# Editing an antibody Fv against a heavy metal-binding domain-containing protein

## Starting design

The starting design was an antibody Fv, with heavy (HC) and light (LC) variable domains, modelled against a heavy metal-binding domain-containing protein from Neolewinella. Every structure and binding outcome here was predicted, and none was measured.

Target sequence: MLTTTVDQLTTHHITQYLGVVSGSSIIGGEERGLLAAALGAAADGIPAPYERLEREARLRAMDHMRQQAELVGGQAIVGLQIKHELLDASRQITLVLALGTAVKLQGW

Starting design: VH: QVQLQQSGAELVKPGASVKLSCKASGYIFIFSEMYWVKQRPGQGLEWIGEIRPQNGYTNFNEKFKSKATLTVDKSSSTAYMQLSSLTSEDSAVYYCTRYNDSFYWGQGTLVTVSA VL: DIQMTQSPASLSVSVGETVTITCRASENDDLFIAWYQQKQGKSPQLLVYADSFLADGVPSRFSGSGSGTQYSLKINSLQSEDFGSYYCQHYFKRPRTFGGGTKLEIK

The two are predicted to dock like this:
């Protein structure tokens, strides 16, 4: 599904705005090793293990957002935003949130 | 602590249907997909499909798309898998498993399809 | 669909040996690899997720590695409790396929 950070398309005609769609995922809520891996790798720069966990969580949040867009009849998502929110500093729980607007396109 | 408690063993006749349950506790049920996995005796693991409890969205391995139906009851934090038109090939242990940033497995449910 | 080719299918080894099990993916795409141990009559247990992260409570003699299409689970200094079956899985792309398994037996 076409997903963009811009809120308009020059290459496609938007025929309908279907509303806000979102997806979320959580890092660290049930894995105690996440903090240890992040702290260890932070001593050596941006850690490959943390980057891998963040990438998986971000892709999962976007996948959930696209599922919601499909359920409402969306053909593309515009205005994509990705947010990371610390939910519980003591447990190192991070929310990854994907947001966008589902739309219909002419000729798709 | 995450726990997935599965329903008990089933003995069923060919052509019948069976509905298996997986009760979840120790996490926020609506934030994670519930996966279902098949294992025939002495054989490997097959991913059947998944359901997202928040909105009921499902994905299936094409092999199982006409065999399995996935549902949830949010109020009881319970996932269900119904298997239809049972044959001897459906005799297996069925697991529920939950992913967030780790995998947790139920204890499995043995389904035996008797001739 | 992405297929996981796991090798070897079985291995007969002694306590104290070092073992490497491999999985090859048929495609190099958003792969995230988990490894599971399954003892006879029990459900699978997670050992490794996201290619190289050790699950909570798993002994440090287990390690996962790999990138692209090639992934490995290494078990250093095998213990008697390590015998059983091992499976890899890619778990982001659908269908979320498992490797064929490796049965690790005492020699």
């Amino acid at each position: 599904m076409l997903t963009t950070t811009v809120d308009q398309l020059t290459t496609h005609h938007i025929t309908q705005y279907l509303g806000v769609v979102s997806g979320s995922s959580i890092i660290g809520g049930e894995e105690r090793g996440l903090l240890a891996a992040a702290l260890g790798a932070a001593a050596d720069g941006i850690p490959a293990p943390y980057e891998r966990l963040e990438r998986e969580a971000r892709l999962r949040a976007m996948d959930h957002m696209r599922q919601q867009a499909e359920l409402v009849g969306g053909q593309a998502i515009v205005g994509l935003q990705i947010k990371h929110e610390l939910l519980d500093a003591s447990r190192q729980i991070t929310l990854v949130l994907a947001l966008g607007t589902a739309v219909k396109l002419q000729g798709w | 602590q995450v726990q997935l408690q599965q329903s008990g063993a089933e003995l069923v006749k060919p052509g019948a249907s069976v509905k298996l349950s997986c009760k979840a506790s120790g996490y926020i049920f609506i934030f994670s997909e519930m996966y279902w996995v098949k294992q025939r005796p002495g054989q490997g693991l097959e991913w059947i499909g998944e359901i997202r409890p928040q909105n009921g969205y499902t994905n299936f391995n094409e092999k199982f798309k006409s065999k399995a139906t996935l549902t949830v009851d949010k109020s009881s934090s319970t996932a269900y898998m119904q298997l239809s038109s049972l044959t001897s090939e459906d005799s297996a242990v069925y697991y529920c498993t939950r992913y967030n940033d780790s995998f947790y497995w139920g204890q499995g449910t043995l389904v035996t399809v008797s001739a | 669909d992405i297929q996981m080719t796991q090798s070897p299918a079985s291995l007969s080894v002694s306590v104290g040996e070092t073992v490497t099990i491999t999985c090859r993916a048929s495609e190099n795409d958003d792969l995230f690899i988990a490894w599971y141990q399954q003892k006879q009559g029990k459900s699978p247990q997670l050992l490794v997720y996201a290619d190289s992260f050790l699950a909570d409570g798993v002994p440090s003699r287990f390690s996962g590695s790999g990138s692209g299409t090639q992934y490995s689970l290494k078990i250093n200094s095998l213990q008697s409790e390590d015998f059983g079956s091992y499976y890899c899985q890619h778990y982001f792309k659908r269908p979320r396929t498992f490797g064929g398994g490796t049965k690790l037996e005492i020699k």

Numbering is sequential along each chain. Binder residues carry HC or LC, and all others are the target's.

The Fv lay along a target helix and a neighbouring acidic loop. LC Asp51, LC Asp30 and LC Arg94 formed salt bridges with Arg52, Arg55 and Asp63, respectively, while LC Phe32 covered the helix from Arg52 to Leu59. HC CDR2 met its far end, from His64 to Leu71. HC CDR3 reached both Glu56 and Arg60 on the helix and Gly28, Glu30 and Glu31 in the loop.

Each trial was made on the baseline, the best design up to that point.

## Trial 1: HC Tyr99Leu and LC Tyr49Phe/Asp51Gln/Arg94Lys

With HC Tyr99Leu and LC Tyr49Phe/Asp51Gln/Arg94Lys, predicted affinity fell sharply. HC Tyr99 and LC Tyr49 had hydrogen-bonded to Glu56 and Glu31, and LC Asp51 and LC Arg94 had paired with Arg52 and Asp63. Removing both hydroxyls and a charge plausibly cost too much, but the variant could not be placed reliably, so its contacts are unknown.

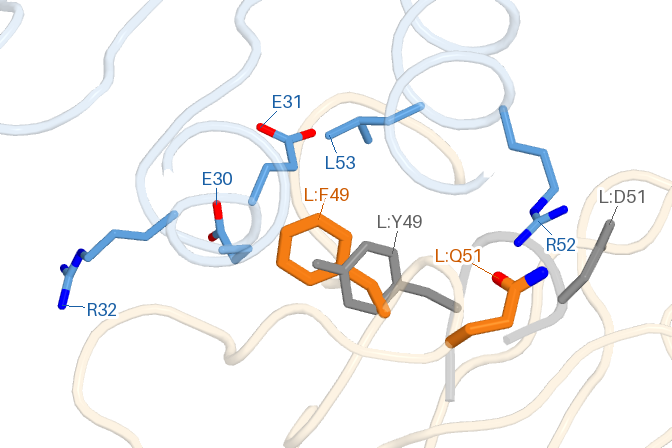
LC Tyr49Phe/Asp51Gln near Glu31 and Arg52, with old side chains gray, new ones orange and target residues blue. Dashes in these pictures mark polar contacts in a single prediction; only those that persist from model to model count as bonds in the text.

## Trial 2: HC Glu33Gln/Tyr99His and LC Phe92Thr

HC Glu33Gln/Tyr99His and LC Phe92Thr left predicted affinity about level, and were not kept. HC Gln33 lost the hydrogen bond to His64, HC His99 only grazed Arg60, and LC Thr92 gave up packing against Leu59. Removing a negative charge near Asp63 may have compensated, along with new hydrogen bonds from HC Arg52 to Gln67 and HC Gln54 to His64.

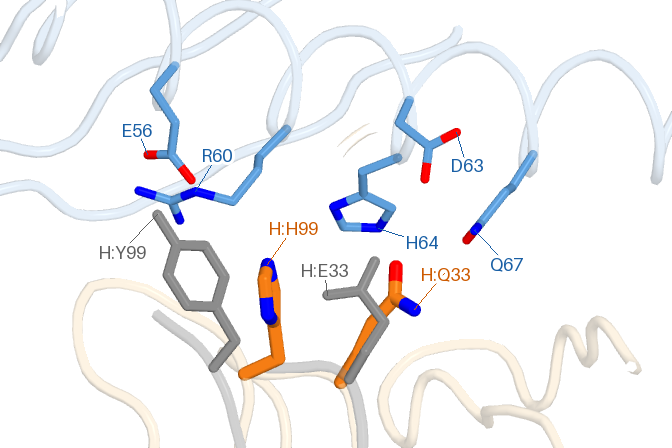
HC Glu33Gln/Tyr99His with Glu56, Arg60, Asp63 and His64.

## Trial 3: HC Phe31Leu and LC Phe53Ile

After HC Phe31Leu and LC Phe53Ile, predicted affinity rose, and both entered the baseline. In CDR1, HC Phe31 had made no lasting contact, whereas HC Leu31 settled against Ile26 on a target strand. In CDR2, LC Ile53 preserved the packing on Pro49 and Leu53. The added hydrophobic contact is a plausible cause, though neither edit was tested alone.

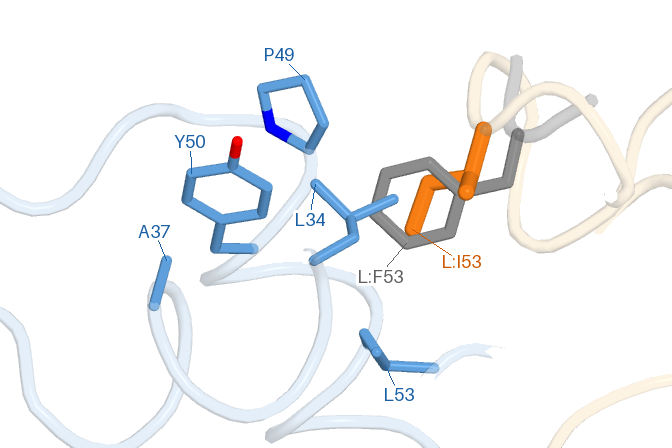
LC Phe53Ile beside Leu34, Pro49 and Leu53.

## Trial 4: HC Asn100Ala/Ser102Phe and LC Arg94Tyr

HC Asn100Ala/Ser102Phe with LC Arg94Tyr lowered predicted affinity, so the baseline stood. HC Asn100 had bonded to the Ile26 backbone and, through its own backbone, to Arg60. Neither HC Ala100 nor HC Phe102 engaged the target, and neutral LC Tyr94 could not replace the Asp63 salt bridge. These polar losses, with that of the HC Asp101 bond to Gly28, probably account for the fall.

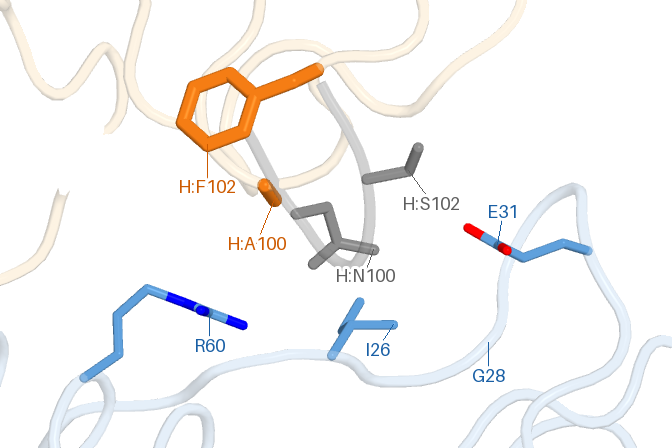
HC Asn100Ala/Ser102Phe with Ile26, Gly28, Glu31 and Arg60.

## Trial 5: HC Asn55Thr/Asn100Gln/Asp101Ser

With HC Asn55Thr/Asn100Gln/Asp101Ser, predicted affinity rose, giving a new baseline. HC Asp101 had bonded to the Gly28 backbone but held a negative charge near Glu30. Neutral HC Ser101 instead hydrogen-bonded to Glu30 and Glu31, which likely suited this acidic loop better.

HC Gln100 exchanged the Ile26 hydrogen bond for packing and retained Arg60, while HC Thr55 remained at the fringe of Leu71. HC Arg52 also gained bonds to Ser24 and His64, so the gain cannot be assigned to one edit.

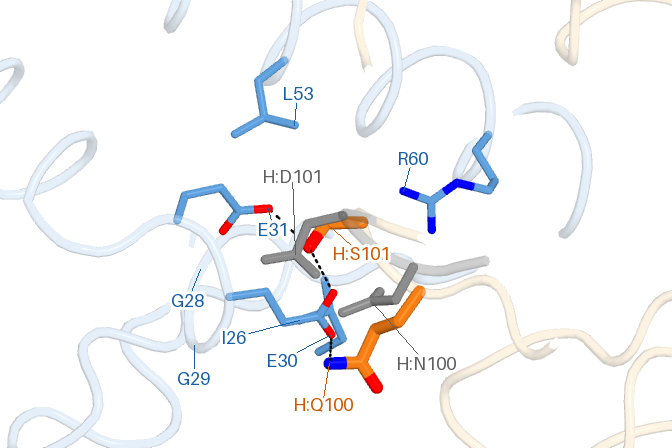
HC Asn100Gln/Asp101Ser with Ile26, Glu30, Glu31 and Arg60.

## Trial 6: HC Leu31Phe/Arg52Tyr/Tyr57Ile

HC Leu31Phe/Arg52Tyr/Tyr57Ile made little difference to predicted affinity and was set aside. HC Phe31 now reached Leu87 and Leu95 as well as Ile26. HC Tyr52 bonded to Ser24 and lay against His64 without the arginine's bond to it. HC Ile57 still covered Gln67 and Leu71 but had no hydroxyl for Glu70. Extra packing and lost hydrogen bonds may have cancelled.

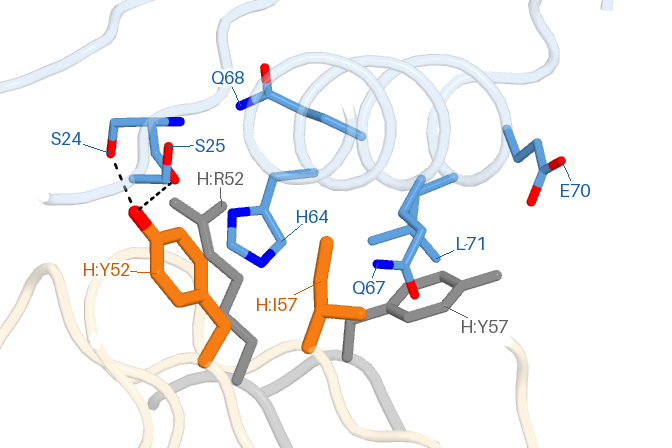
HC Arg52Tyr/Tyr57Ile with Ser24, His64, Gln67, Glu70 and Leu71.

## Trial 7: HC Tyr99Phe/Ser101Val and LC Leu31Met/Ile53Leu

HC Tyr99Phe/Ser101Val and LC Leu31Met/Ile53Leu brought a large fall in predicted affinity and were discarded. The LC edits preserved their contacts. HC Phe99, however, lost the hydrogen bonds to Glu56 and Arg60, and HC Val101 merely rested on Glu31, no longer bonding to it or Glu30. Stripping hydroxyls from beside these charged residues is the likeliest explanation.

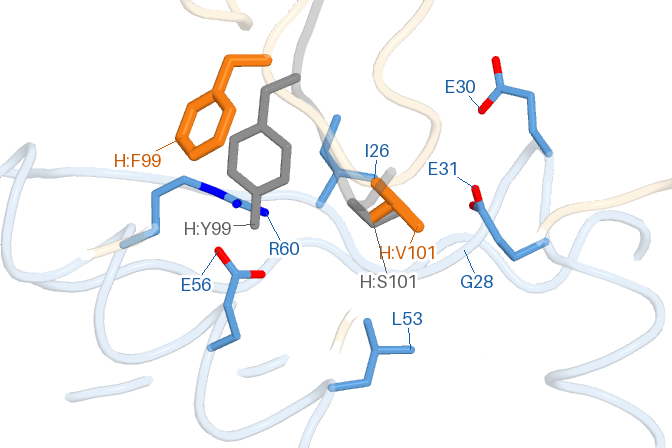
HC Tyr99Phe/Ser101Val with Glu30, Glu31, Glu56 and Arg60.

## Trial 8: HC Glu33Asp/Gln54Leu

Under HC Glu33Asp/Gln54Leu, predicted affinity held roughly steady, and the baseline was retained. The shorter HC Asp33 kept the hydrogen bond to His64 without packing against it. HC Gln54 had only brushed Ser24, so little was apparently lost when HC Leu54 made no stable contact.

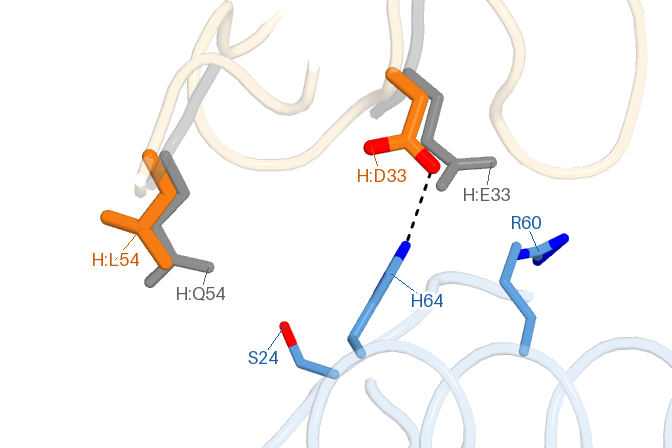
HC Glu33Asp/Gln54Leu with Ser24, Arg60 and His64.

## Trial 9: HC Tyr104Ser and LC Phe32Lys

With HC Tyr104Ser and LC Phe32Lys, predicted affinity fell steeply, and both were dropped. The Fv adopted a different pose. LC Phe32 had spanned Arg52, Arg55, Glu56 and Leu59, but LC Lys32 scarcely reached Leu59, and HC Ser104 lost the tyrosine's packing on Glu30. A flexible, positive side chain was probably a poor substitute for a flat ring beside arginines.

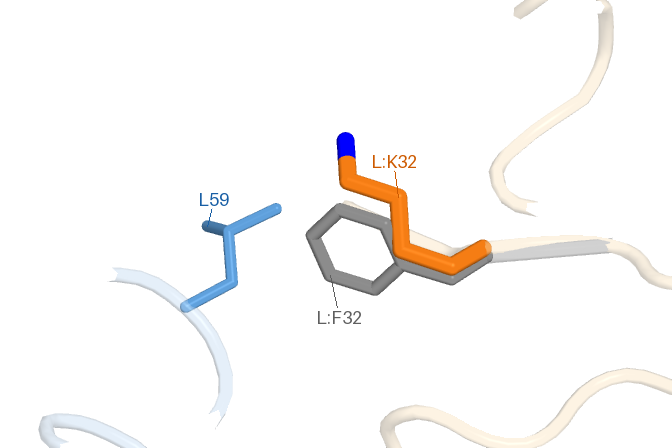
LC Phe32Lys near Leu59, with the old binder overlaid on the new pose.

## Trial 10: HC Leu31Phe/Tyr104Arg and LC Ile53Phe/Phe92Leu

HC Leu31Phe/Tyr104Arg and LC Ile53Phe/Phe92Leu reduced predicted affinity and were not adopted. LC Phe53 added contact with Arg52, and LC Leu92 with Arg60. However, HC Phe31 missed Ile26 this time, and HC Arg104 left Glu30 despite its complementary charge. HC Gln100 also lost Ile26, so HC losses seem to have outweighed LC gains.

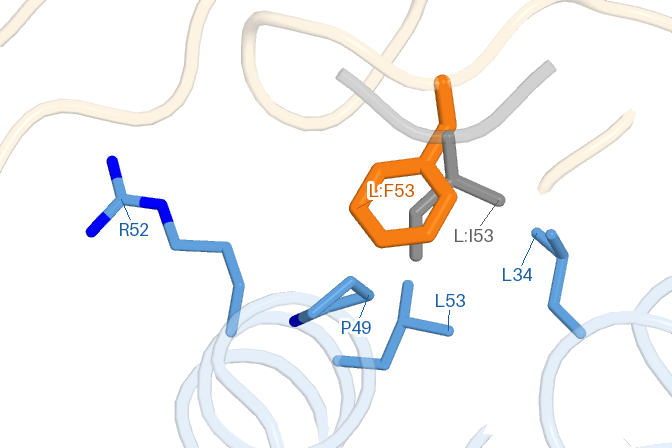
LC Ile53Phe with Leu34, Pro49, Arg52 and Leu53.

## Trial 11: HC Ser101Ala and LC Asp30Gly/Ser52Ala/Arg94Ser

After HC Ser101Ala and LC Asp30Gly/Ser52Ala/Arg94Ser, predicted affinity fell far below the baseline, which stood. None of the new residues held a contact. The HC Ser101 bonds to Glu30 and Glu31 disappeared, as did the salt bridges from LC Asp30 to Arg55 and LC Arg94 to Asp63. These small replacements could supply neither interaction, though their separate costs are unknown.

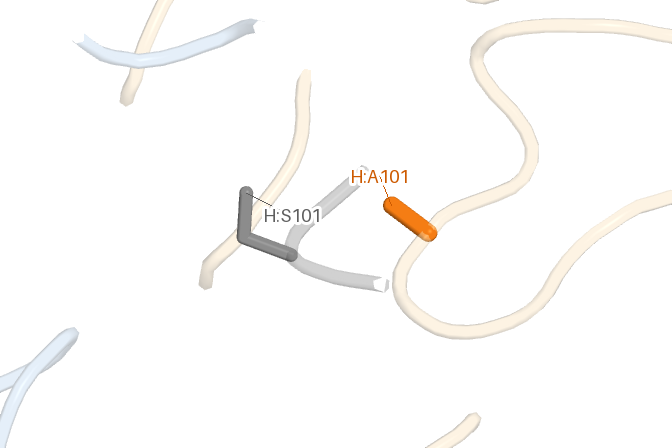
HC Ser101Ala, with the old binder overlaid on the new pose and no target residue near enough to draw.

## Trial 12: HC Glu33Asp/Arg52Tyr/Ser101Thr and LC Phe92Arg

With HC Glu33Asp/Arg52Tyr/Ser101Thr and LC Phe92Arg, predicted affinity rose, and the set became the baseline. HC Thr101 traded the serine's bonds to the glutamates for bonds to the Ile26 and Gly28 backbone, and packed against Glu31 and Leu53. Threonine's pairing of a hydroxyl with a methyl group may suit this partly polar, partly hydrophobic spot.

HC Asp33 still bonded to His64, while HC Tyr52 packed on it but lost the arginine's hydrogen bonds. LC Arg92 only skimmed Leu59. Elsewhere, LC Asp30 gained a salt bridge to Arg52, and HC Glu50 came near the like-charged Asp63. No edit's contribution was isolated.

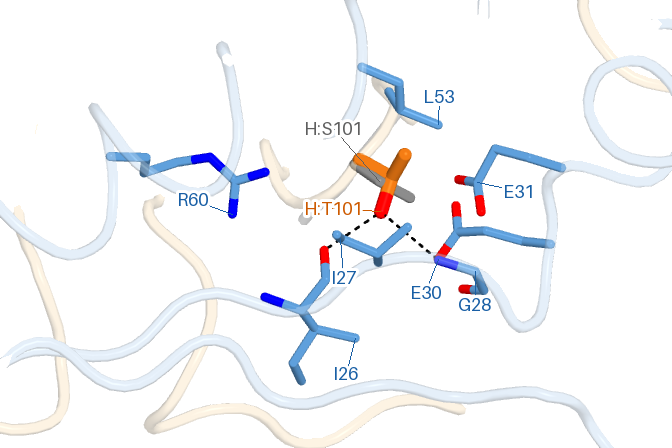
HC Ser101Thr with Ile26, Gly28, Glu31 and Leu53.

## Trial 13: HC Tyr57Asn/Arg98Lys/Gln100Trp and LC Asp30Gln

HC Tyr57Asn/Arg98Lys/Gln100Trp with LC Asp30Gln sent predicted affinity sharply down, and was discarded. HC Lys98 kept the Glu30 salt bridge, and HC Trp100 packed broadly from Ile26 to Arg60. Yet HC Asn57 lost Glu70 and most contact with Gln67 and Leu71, and LC Gln30 lost Arg52 and Arg55. The bulky tryptophan may also have disturbed its neighbours, since HC Tyr99 stopped packing on Glu56 and HC Thr101 lost its Ile26 bond.

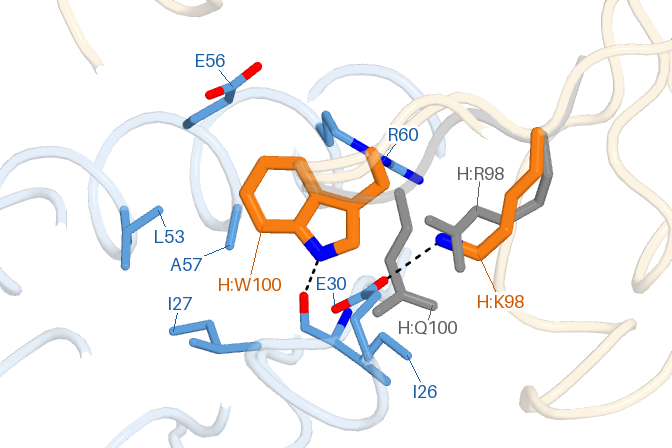
HC Arg98Lys/Gln100Trp with Ile26, Glu30, Glu56 and Arg60, the old binder overlaid on the new pose.

## Trial 14: HC Asp33His/Thr55Tyr/Ser102Arg and LC Asp30Gln

With HC Asp33His/Thr55Tyr/Ser102Arg and LC Asp30Gln, predicted affinity fell heavily, leaving the baseline in place. HC His33 kept the His64 bond, and HC Arg102 formed a salt bridge with Glu31. HC Tyr55 found no partner, LC Gln30 lost its predecessor's salt bridges, and HC Tyr57 lost Glu70. This mix of gains and losses does not clearly explain so large a fall.

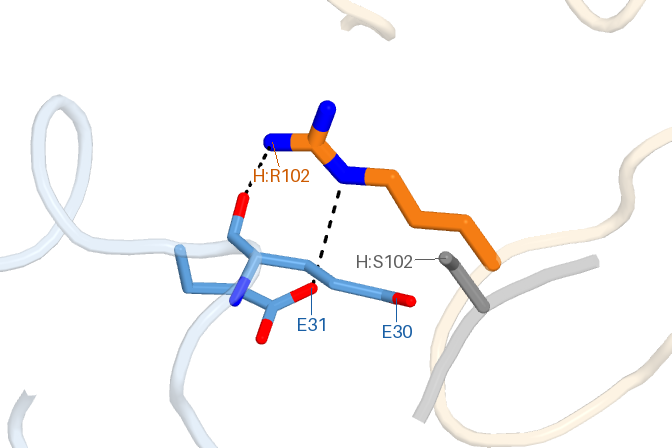
HC Ser102Arg with Glu30 and Glu31.

## Trial 15: LC Asp30Gln/Asp56Glu

LC Asp30Gln/Asp56Glu left predicted affinity essentially unchanged and was not carried forward. LC Gln30 replaced the salt bridges with a hydrogen bond to Arg55, LC Glu56 stayed peripheral, and LC Arg92 gained a salt bridge to Asp63. LC Asp30Gln alone was therefore unlikely to explain the two preceding falls.

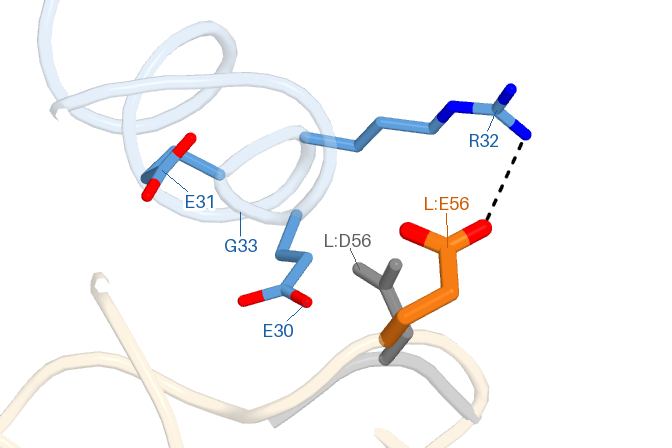
LC Asp56Glu with Glu30, Arg32 and Gly33.

## Final design

The best design came from trial 12, with predicted affinity far above the start and a confidently modelled interface. It carried HC Phe31Leu/Glu33Asp/Arg52Tyr/Asn55Thr/Asn100Gln/Asp101Thr and LC Phe53Ile/Phe92Arg.

Final design: VH: QVQLQQSGAELVKPGASVKLSCKASGYIFILSDMYWVKQRPGQGLEWIGEIYPQTGYTNFNEKFKSKATLTVDKSSSTAYMQLSSLTSEDSAVYYCTRYQTSFYWGQGTLVTVSA VL: DIQMTQSPASLSVSVGETVTITCRASENDDLFIAWYQQKQGKSPQLLVYADSILADGVPSRFSGSGSGTQYSLKINSLQSEDFGSYYCQHYRKRPRTFGGGTKLEIK

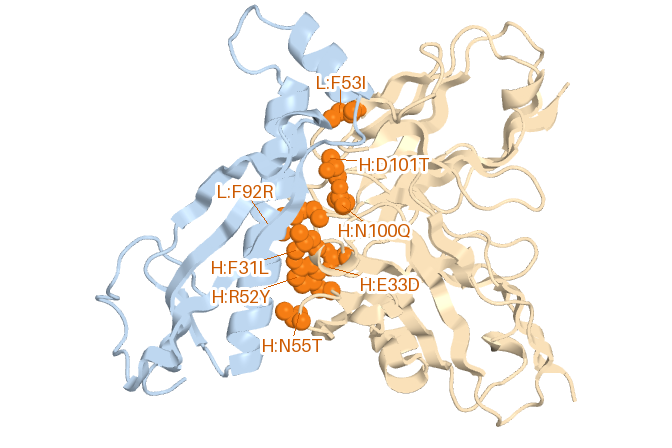
The final complex, target pale blue and binder pale orange, with side chains that differ from the start as orange spheres.

## What the target wants from a binder

Because edits came in groups, these preferences are inferences. At the acidic loop, the predictions favor a small, neutral hydroxyl side chain at HC 101, threonine or serine, supported by HC Gln100, HC Ser102 and a positive charge at HC 98 for Glu30.

Along the helix, they favor LC Phe32 over Arg52 to Leu59, LC Asp51 opposite Arg52 and LC Arg94 opposite Asp63. Polar rings suit HC 99, beside Glu56 and Arg60, and HC 57, beside Glu70, although HC His99 and HC Ile57 were tolerated in combination. Aliphatic HC Leu31 and LC Ile53 suit the hydrophobic spots at Ile26 and at Leu34, Pro49 and Leu53.

The predictions argue against an acid at HC 101, nonpolar residues at HC 99 or HC 101, and replacing LC Phe32 or LC Arg94. Large side chains added to HC CDR3 also accompanied lower predicted affinity, even when they made new contacts.